# Refining a minibinder against bacterial osmotically inducible protein C

Target, osmotically inducible protein C: MATFPGGHVNYKRDFTILADEPLELLGDNTAPNPQELLMAALNACLTVGYIVNTSIRNVEIYKFEIETTGKLDIRGFLGIDRNINHGYDEVQYIVCISSNGSNDQIEEIHQAVLKTSPNYANFFRSIHMNGKIEINR

Starting binder: MLVFRARRGRRTFEELRRDLVRFIRAVREANEGGDDELFRIEFRVRARLERVPSPRGERLRVVYQFDEPVSGLPVVIE

The predicted pose of the binder on its target:
Amino acid sequence: MATFPGGHVNYKRDFTILADEPLELLGDNTAPNPQELLMAALNACLTVGYIVNTSIRNVEIYKFEIETTGKLDIRGFLGIDRNINHGYDEVQYIVCISSNGSNDQIEEIHQAVLKTSPNYANFFRSIHMNGKIEINR
Amino acid sequence: MLVFRARRGRRTFEELRRDLVRFIRAVREANEGGDDELFRIEFRVRARLERVPSPRGERLRVVYQFDEPVSGLPVVIE
Repeated sequence: MATFPGGHVNYKRDFTILADEPLELLGDNTAPNPQELLMAALNACLTVGYIVNTSIRNVEIYKFEIETTGKLDIRGFLGIDRNINHGYDEVQYIVCISSNGSNDQIEEIHQAVLKTSPNYANFFRSIHMNGKIEINR
Repeated sequence: MLVFRARRGRRTFEELRRDLVRFIRAVREANEGGDDELFRIEFRVRARLERVPSPRGERLRVVYQFDEPVSGLPVVIE
């Protein structure tokens, strides 16, 4: 159960996310790896999308699951062959939903989610990256 | 087919550096064999919506599950 830690203007953010690697990538498997966290962020964003879009259409969700999969070629990541894509080539997802909506309502909701989800867009389109390194002495 | 032998358990930073160098070499050698599927790792992440009881009614939360990866990587865990 979440607590609100005080003031009406500001609030404390006190959460930590850990990352590790699976044993196959020389980790201890104590936490998800970064690519899994990326897909978890997609799943969370899509889930919010379904909650919003069912709610505004007065559709009640009884059960909701989403499953994503993606394949990575480690040769790109390890710098062994720079012609190999170092990210996912494809991410597949499956939504399983139980609700009081008609099939047509659910299909409309699905399309609305795809058209409005920030992280769906982040996977679907290129993002302009503008990075900087600061080396401290 | 080249097999990389990894040990189970926590590594010191120096052990990790050594293992990484050996791992990269093993992958380079295996890459000469031309079997692309040896280098693929597939991740599967599930999320489900849970209803959690509270004194004021149900709250919603999202629960994540991270399946064991499916891998053709030439790694043996010892």

All structures here are predicted, and every statement about binding is inferred from them rather than measured.

## Step 1. Positions 42 and 62

The starting binder, our first template, receives aspartate in place of Glu42 and lysine in place of Val62. The old residues touch target Lys71 and Thr47, respectively. The pair is predicted to be neutral, so the template stays. Asp42 keeps its charge and partner, while Lys62 only grazes target Val48 and Ile51.

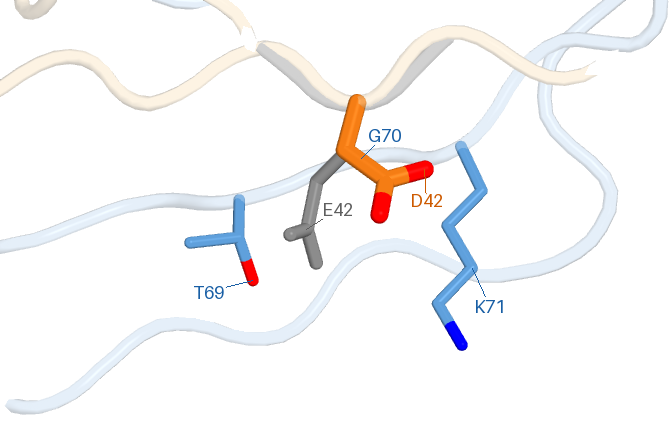
Aspartate in place of Glu42 near target Thr69, Gly70 and Lys71, with the old side chain gray, the new one orange and target residues blue. Throughout, dashed lines are the polar contacts of just the one model drawn; the description keeps to bonds found in a majority of the models.

## Step 2. Position 33

Arginine goes in place of Gly33, a helix residue with no lasting target contact. The prediction is essentially unchanged, and the mutation is dropped. Arg33 finds no steady partner either, which probably explains the tie.

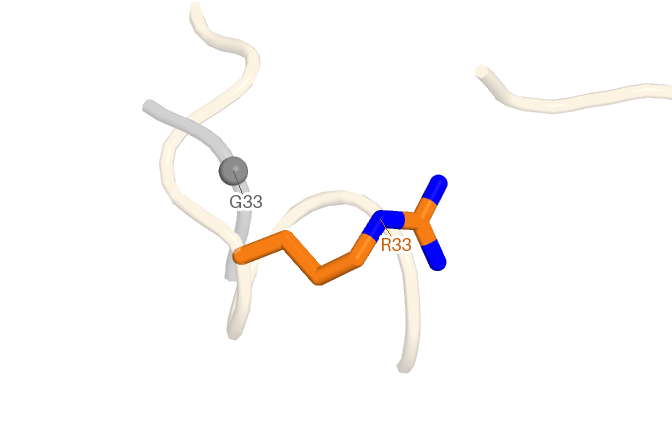
Arginine in place of Gly33, with no target residue close enough to draw.

## Step 3. Position 28

This step puts lysine in place of Arg28, which rests against target Ile80. It is expected neither to help nor to hurt, and is not kept. Lys28 also meets Ile80, suggesting that either side chain's hydrocarbon stem serves.

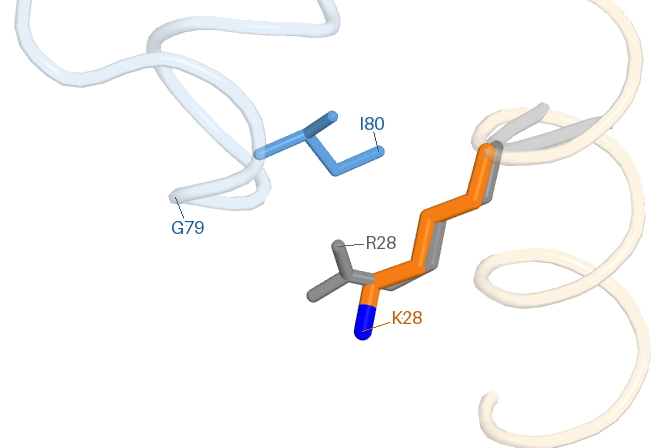
Lysine in place of Arg28, near target Gly79 and Ile80.

## Step 4. Positions 31, 36 and 66

The binder takes tyrosine in place of Asn31, asparagine in place of Asp36 and isoleucine in place of Phe66. Asn31 hydrogen-bonds to target Arg75, Asp36 forms a salt bridge with it, and Phe66 covers target Pro32, Glu36 and Ala40.

The variant comes out level in the prediction, and the template stands. Tyr31 hydrogen-bonds to target Asp81, Asn36 trades the salt bridge for a hydrogen bond, and Ile66 misses Ala40. Gains and losses may cancel.

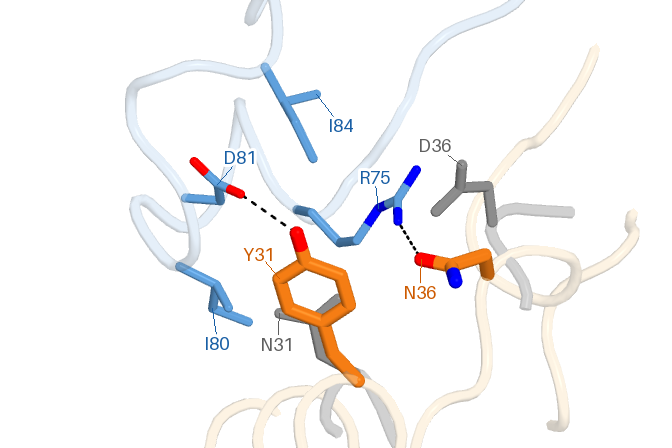
Tyrosine in place of Asn31 and asparagine in place of Asp36, near target Arg75, Ile80 and Asp81.

## Step 5. Positions 45, 67 and 73

The mutations are asparagine in place of Val45 and tyrosine in place of both Asp67 and Leu73. Val45 lies against target Glu36, Met39 and Ala40, Asp67 brushes Glu36, and Leu73 meets target Glu24 and Ile74.

The set is predicted to be neutral and is discarded. Asn45 loses valine's packing but still pairs with the backbone of target Thr68. New hydrogen bonds from Asn45 and Tyr73 to the target backbone may compensate.

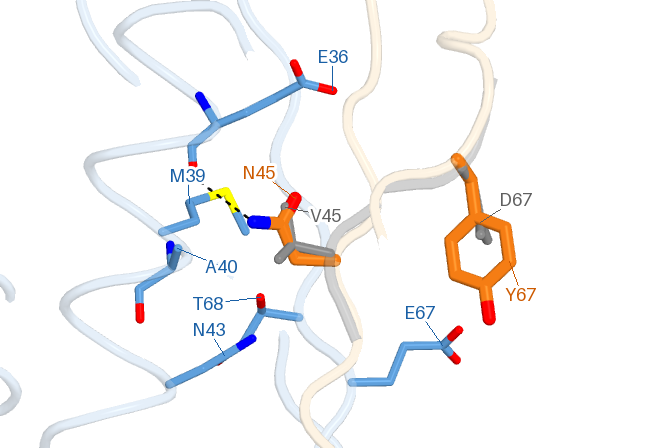
Asparagine in place of Val45 and tyrosine in place of Asp67, near target Glu36, Met39, Glu67 and Thr68.

## Step 6. Position 42

Glutamine goes in place of Glu42, which leans on target Lys71. The mutation is predicted to be beneficial and enters the template. Gln42 only skims the target, but binder Arg40 gains a salt bridge with target Asp73, while also nearing the like-charged target Arg75. The benefit may therefore be indirect, through Arg40.

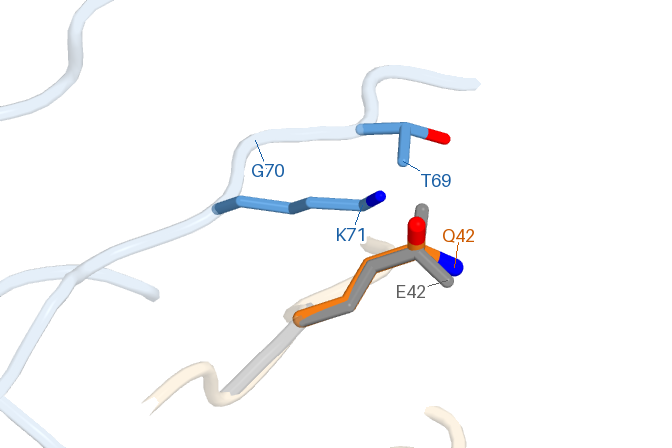
Glutamine in place of Glu42, near target Thr69, Gly70 and Lys71.

## Step 7. Positions 51, 60 and 71

Next come proline in place of Arg51, alanine in place of Leu60 and valine in place of Ser71. Arg51 hydrogen-bonds to the backbone of target Ile61, while Leu60 and Ser71 graze target Ile51 and Glu24, respectively.

The combination is expected to hurt and is rejected. Val71 settles against Glu24, but Pro51 and Ala60 lose touch with the target. The missing hydrogen bond, or proline's poor fit in a strand, may be responsible.

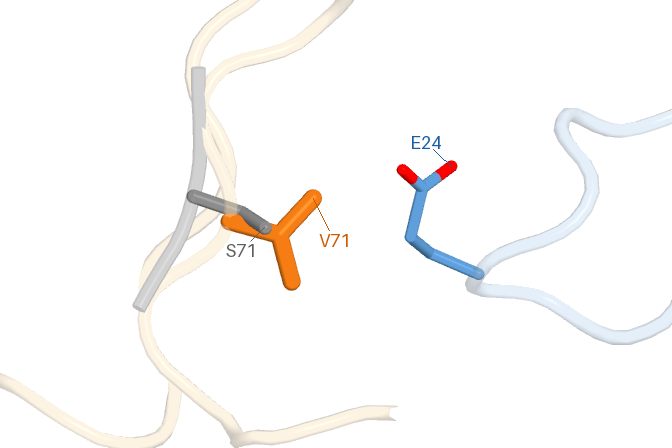
Valine in place of Ser71, near target Glu24.

## Step 8. Positions 42 and 66

The binder takes glutamate in place of Gln42, which skims target Gly70 and Lys71, and leucine in place of Phe66, which covers target Pro32, Glu36 and Ala40. It is a far poorer predicted binder, so the template stays.

Glu42 leans on Lys71 again, binder Arg40 loses its salt bridge, and Leu66 falls short of Ala40. Reversing step 6 probably contributes. Leucine's share is uncertain, since the Ala40 contact also disappears in the neutral step 4.

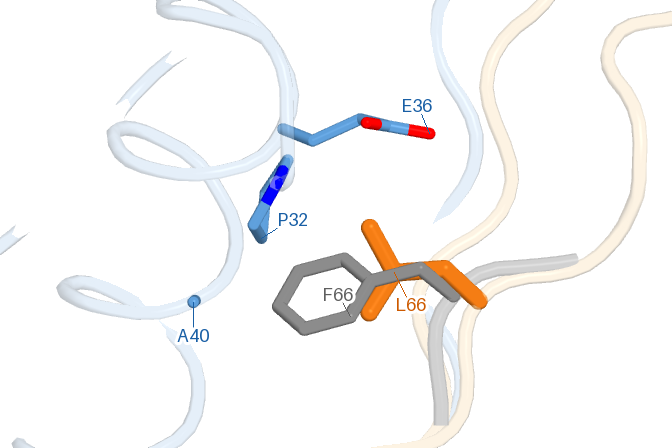
Leucine in place of Phe66, near target Pro32, Glu36 and Ala40.

## Step 9. Positions 11, 36 and 43

This step puts histidine in place of Arg11, glutamate in place of Asp36 and isoleucine in place of Phe43. Arg11 brushes target Leu26 and Gly27, Asp36 pairs with target Arg75, and Phe43 contacts target Asn33, Gln35 and Glu36.

The variant comes out behind in the prediction and is dropped. His11 hydrogen-bonds to target Asp28, but binder Glu36 makes no salt bridge, and Ile43 exchanges Asn33 for target Met39 and Tyr88. Either loss could matter, as could that of the binder's Arg40 salt bridge.

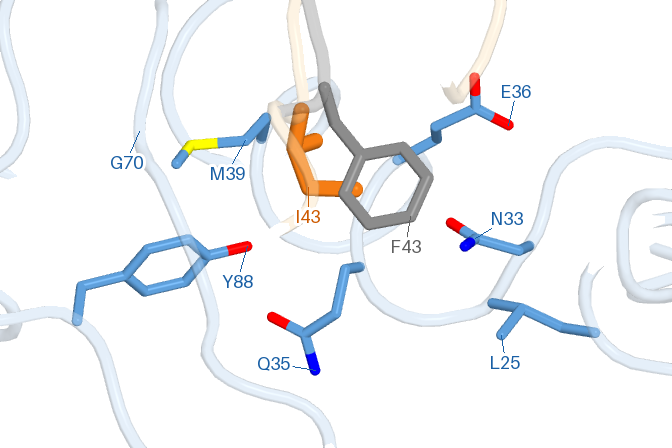
Isoleucine in place of Phe43, near target Asn33, Gln35, Glu36, Met39 and Tyr88.

## Step 10. Positions 20 and 51

Phenylalanine goes in place of Leu20, which touches target Leu26, and glutamate in place of Arg51, which bonds to target Ile61. The pair is predicted to be deleterious and is not kept. Phe20 additionally reaches target Leu78, but Glu51 has no steady partner, perhaps because a carboxylate cannot replace arginine as a hydrogen-bond donor.

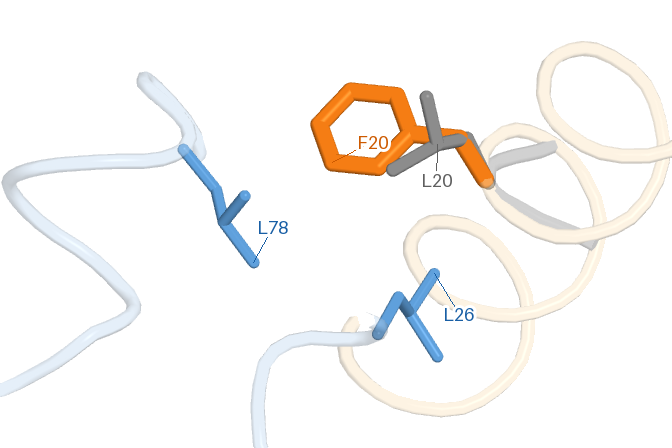
Phenylalanine in place of Leu20, near target Leu26 and Leu78.

## Step 11. Positions 62 and 64

The mutations are isoleucine in place of Val62, which touches target Thr47, and phenylalanine in place of Tyr64, which contacts target Ala40 and hydrogen-bonds to its backbone. The variant comes out ahead in the prediction and becomes the template.

Both residues keep their packing partners and add target Ala44. Fuller nonpolar coverage of this helix plausibly outweighs the lost hydrogen bond, though neither mutation can be credited alone.

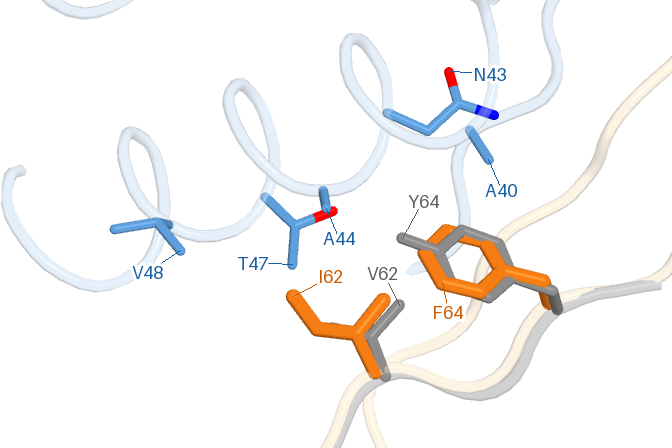
Isoleucine in place of Val62 and phenylalanine in place of Tyr64, near target Ala40, Ala44 and Thr47.

## Step 12. Positions 45 and 47

Histidine goes in place of Val45, which faces target Glu36, Met39 and Ala40, and tryptophan in place of Ala47, which faces target Asn43. Together they are expected to hurt badly, and the template stands.

His45 hydrogen-bonds to Asn43, and Trp47 spreads over target Ala44 and Thr47, which binder Ile62 no longer reaches. The added bulk probably crowds the neighboring strand off the helix.

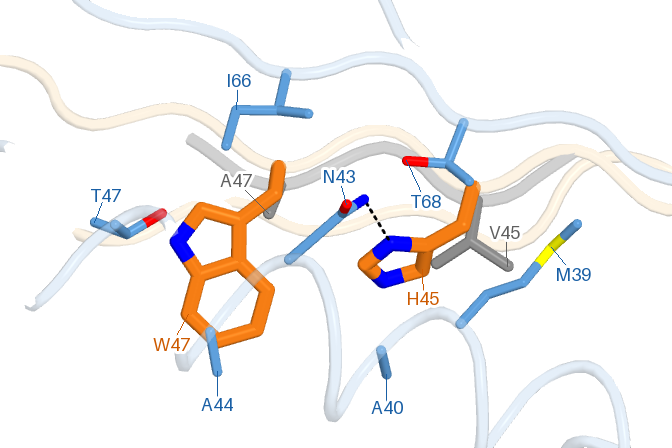
Histidine in place of Val45 and tryptophan in place of Ala47, near target Ala40, Asn43, Ala44 and Thr47.

## Step 13. Position 18

The binder takes glutamate in place of Arg18, which has no lasting target contact. The charge reversal is predicted to be neutral and is set aside. Glu18 also stays clear of the target, the likely reason it matters little.

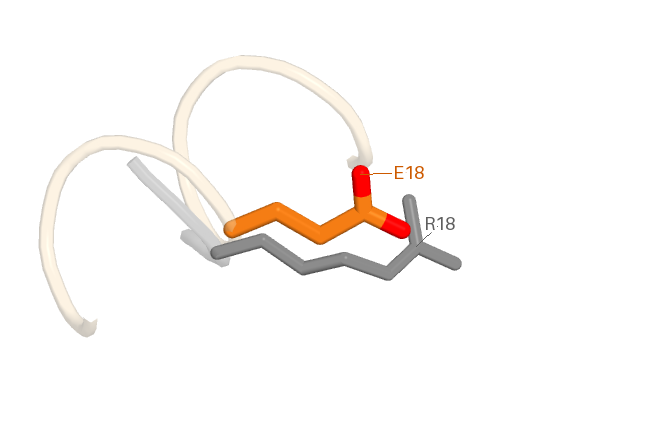
Glutamate in place of Arg18, with no target residue close enough to draw.

## Step 14. Position 27

Isoleucine goes in place of Val27, which sits against target Ile74, Leu78 and Ile80. The variant ties in the prediction, so valine stays. Ile27 meets the same hydrophobic patch, and its extra carbon apparently adds little.

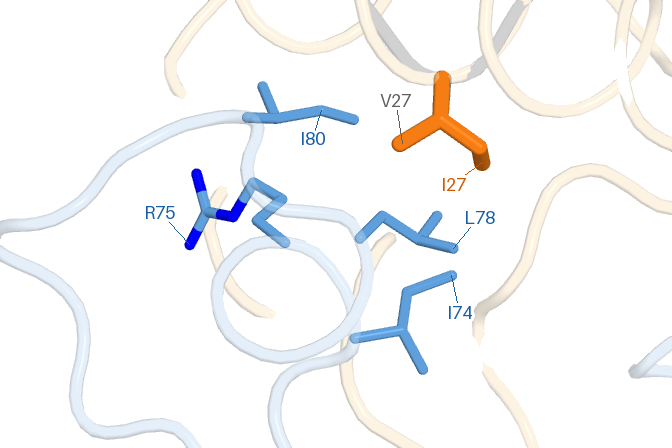
Isoleucine in place of Val27, near target Ile74, Leu78 and Ile80.

## Step 15. Positions 27, 67 and 74

Isoleucine in place of Val27 now accompanies leucine in place of Asp67 and arginine in place of Pro74. Val27 sits on the hydrophobic patch, Asp67 brushes target Glu36, and Pro74 has no steady partner. The result is a better predicted binder and becomes the template.

Ile27 keeps the same neighbors, Leu67 grazes target Glu36 and Glu67, and Arg74 makes no lasting contact. Elsewhere, binder Arg46 gains a salt bridge with target Glu65, and binder Arg10 a backbone hydrogen bond to target Asp28. Given step 14, the gain seems to need at least one of the other mutations. Removing an aspartate near target glutamates may ease repulsion, but the contacts leave the cause open.

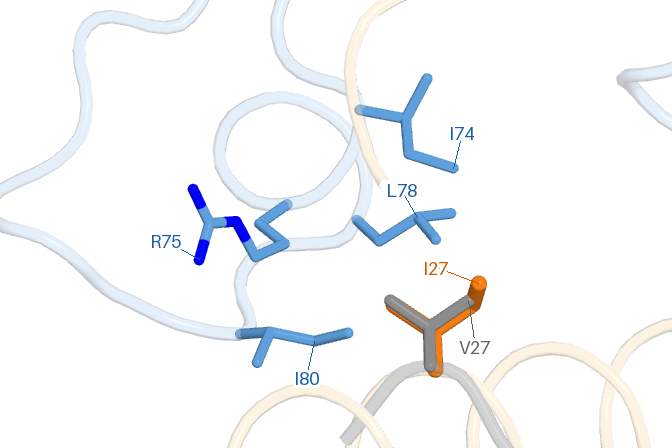
Isoleucine in place of Val27, near target Ile74, Arg75, Leu78 and Ile80.

## Step 16. Positions 42, 51 and 69

This step puts alanine in place of Gln42 and tyrosine in place of both Arg51 and Pro69. Gln42 now rests on target Lys71, Arg51 bonds to target Ile61, and Pro69 skims target Pro22 and Glu24.

The set is predicted to be deleterious and is discarded. Tyr51 preserves the hydrogen bond and Tyr69 makes fuller contact, but Ala42 hardly reaches Lys71. Binder Arg40 again loses its salt bridge, which may contribute.

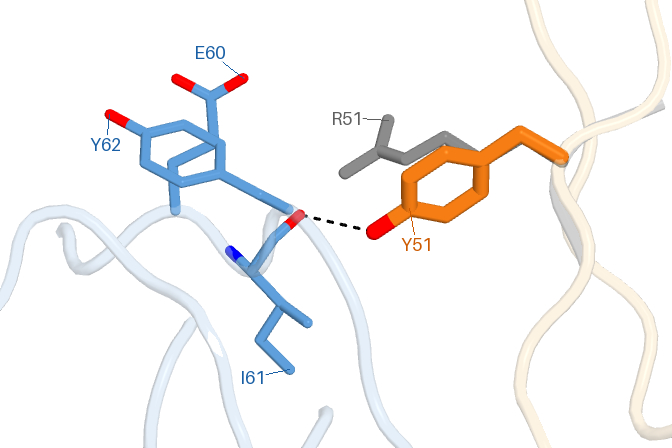
Tyrosine in place of Arg51, near target Glu60, Ile61 and Tyr62.

## Step 17. Position 43

Tyrosine goes in place of Phe43, which now nestles among target Pro22, Asn33, Gln35, Glu36 and Leu72. The variant comes out behind in the prediction and is rejected. Tyr43 hydrogen-bonds to Asn33 and reaches target Tyr88, but leaves Pro22 and Leu72. Its hydroxyl may draw the ring away from these nonpolar partners.

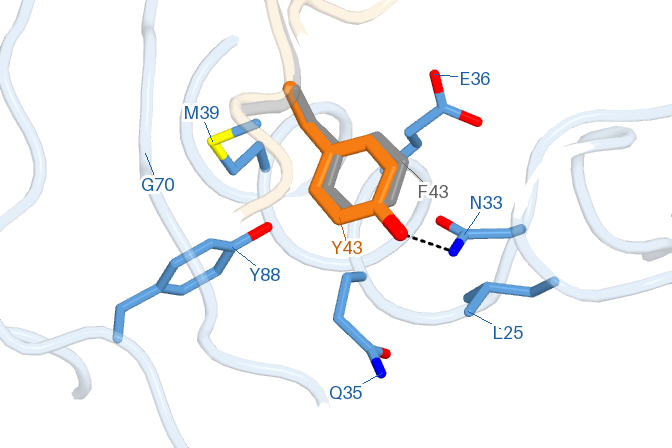
Tyrosine in place of Phe43, near target Asn33, Gln35, Glu36 and Tyr88.

## What the target wants from a binder

The best design is the template from step 15, a far better predicted binder than the start. It carries the new residues Ile27, Gln42, Ile62, Phe64, Leu67 and Arg74.

Final binder: MLVFRARRGRRTFEELRRDLVRFIRAIREANEGGDDELFRIQFRVRARLERVPSPRGERLRIVFQFLEPVSGLRVVIE

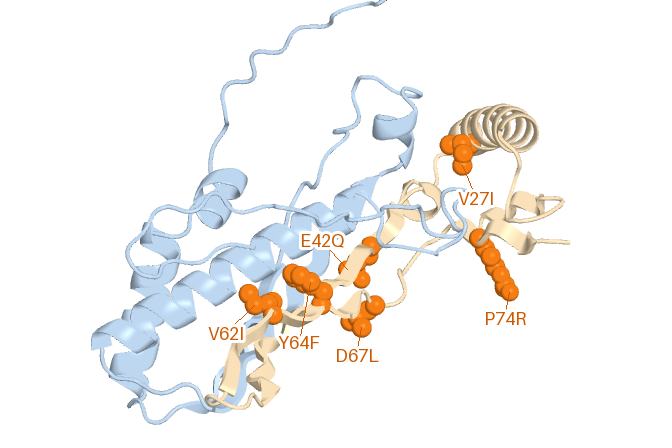
The final complex, with the target pale blue, the binder pale orange and side chains that differ from the start as orange spheres.

The predictions favor a binder whose residues 39 to 49 pair, backbone to backbone, with the target from Ile74 to Phe64. Along this stretch they prefer glutamine at 42, phenylalanine at 43 and compact side chains at 45 and 47, with Arg40 and Arg46 meeting target acids.

They also favor nonpolar Ile62 and Phe64, alongside Phe66, over the target helix bearing Ala40 and Ala44. Binder Phe23 and Ile27 cover the hydrophobic patch around target Leu78, while binder Asn31 and Asp36 engage target Arg75.

The predictions argue against an acid at binder position 42 and tyrosine at 43. With less certainty, because those mutations come in groups, they also discourage added bulk at 45 and 47 together, leucine at 66, and replacing Arg51.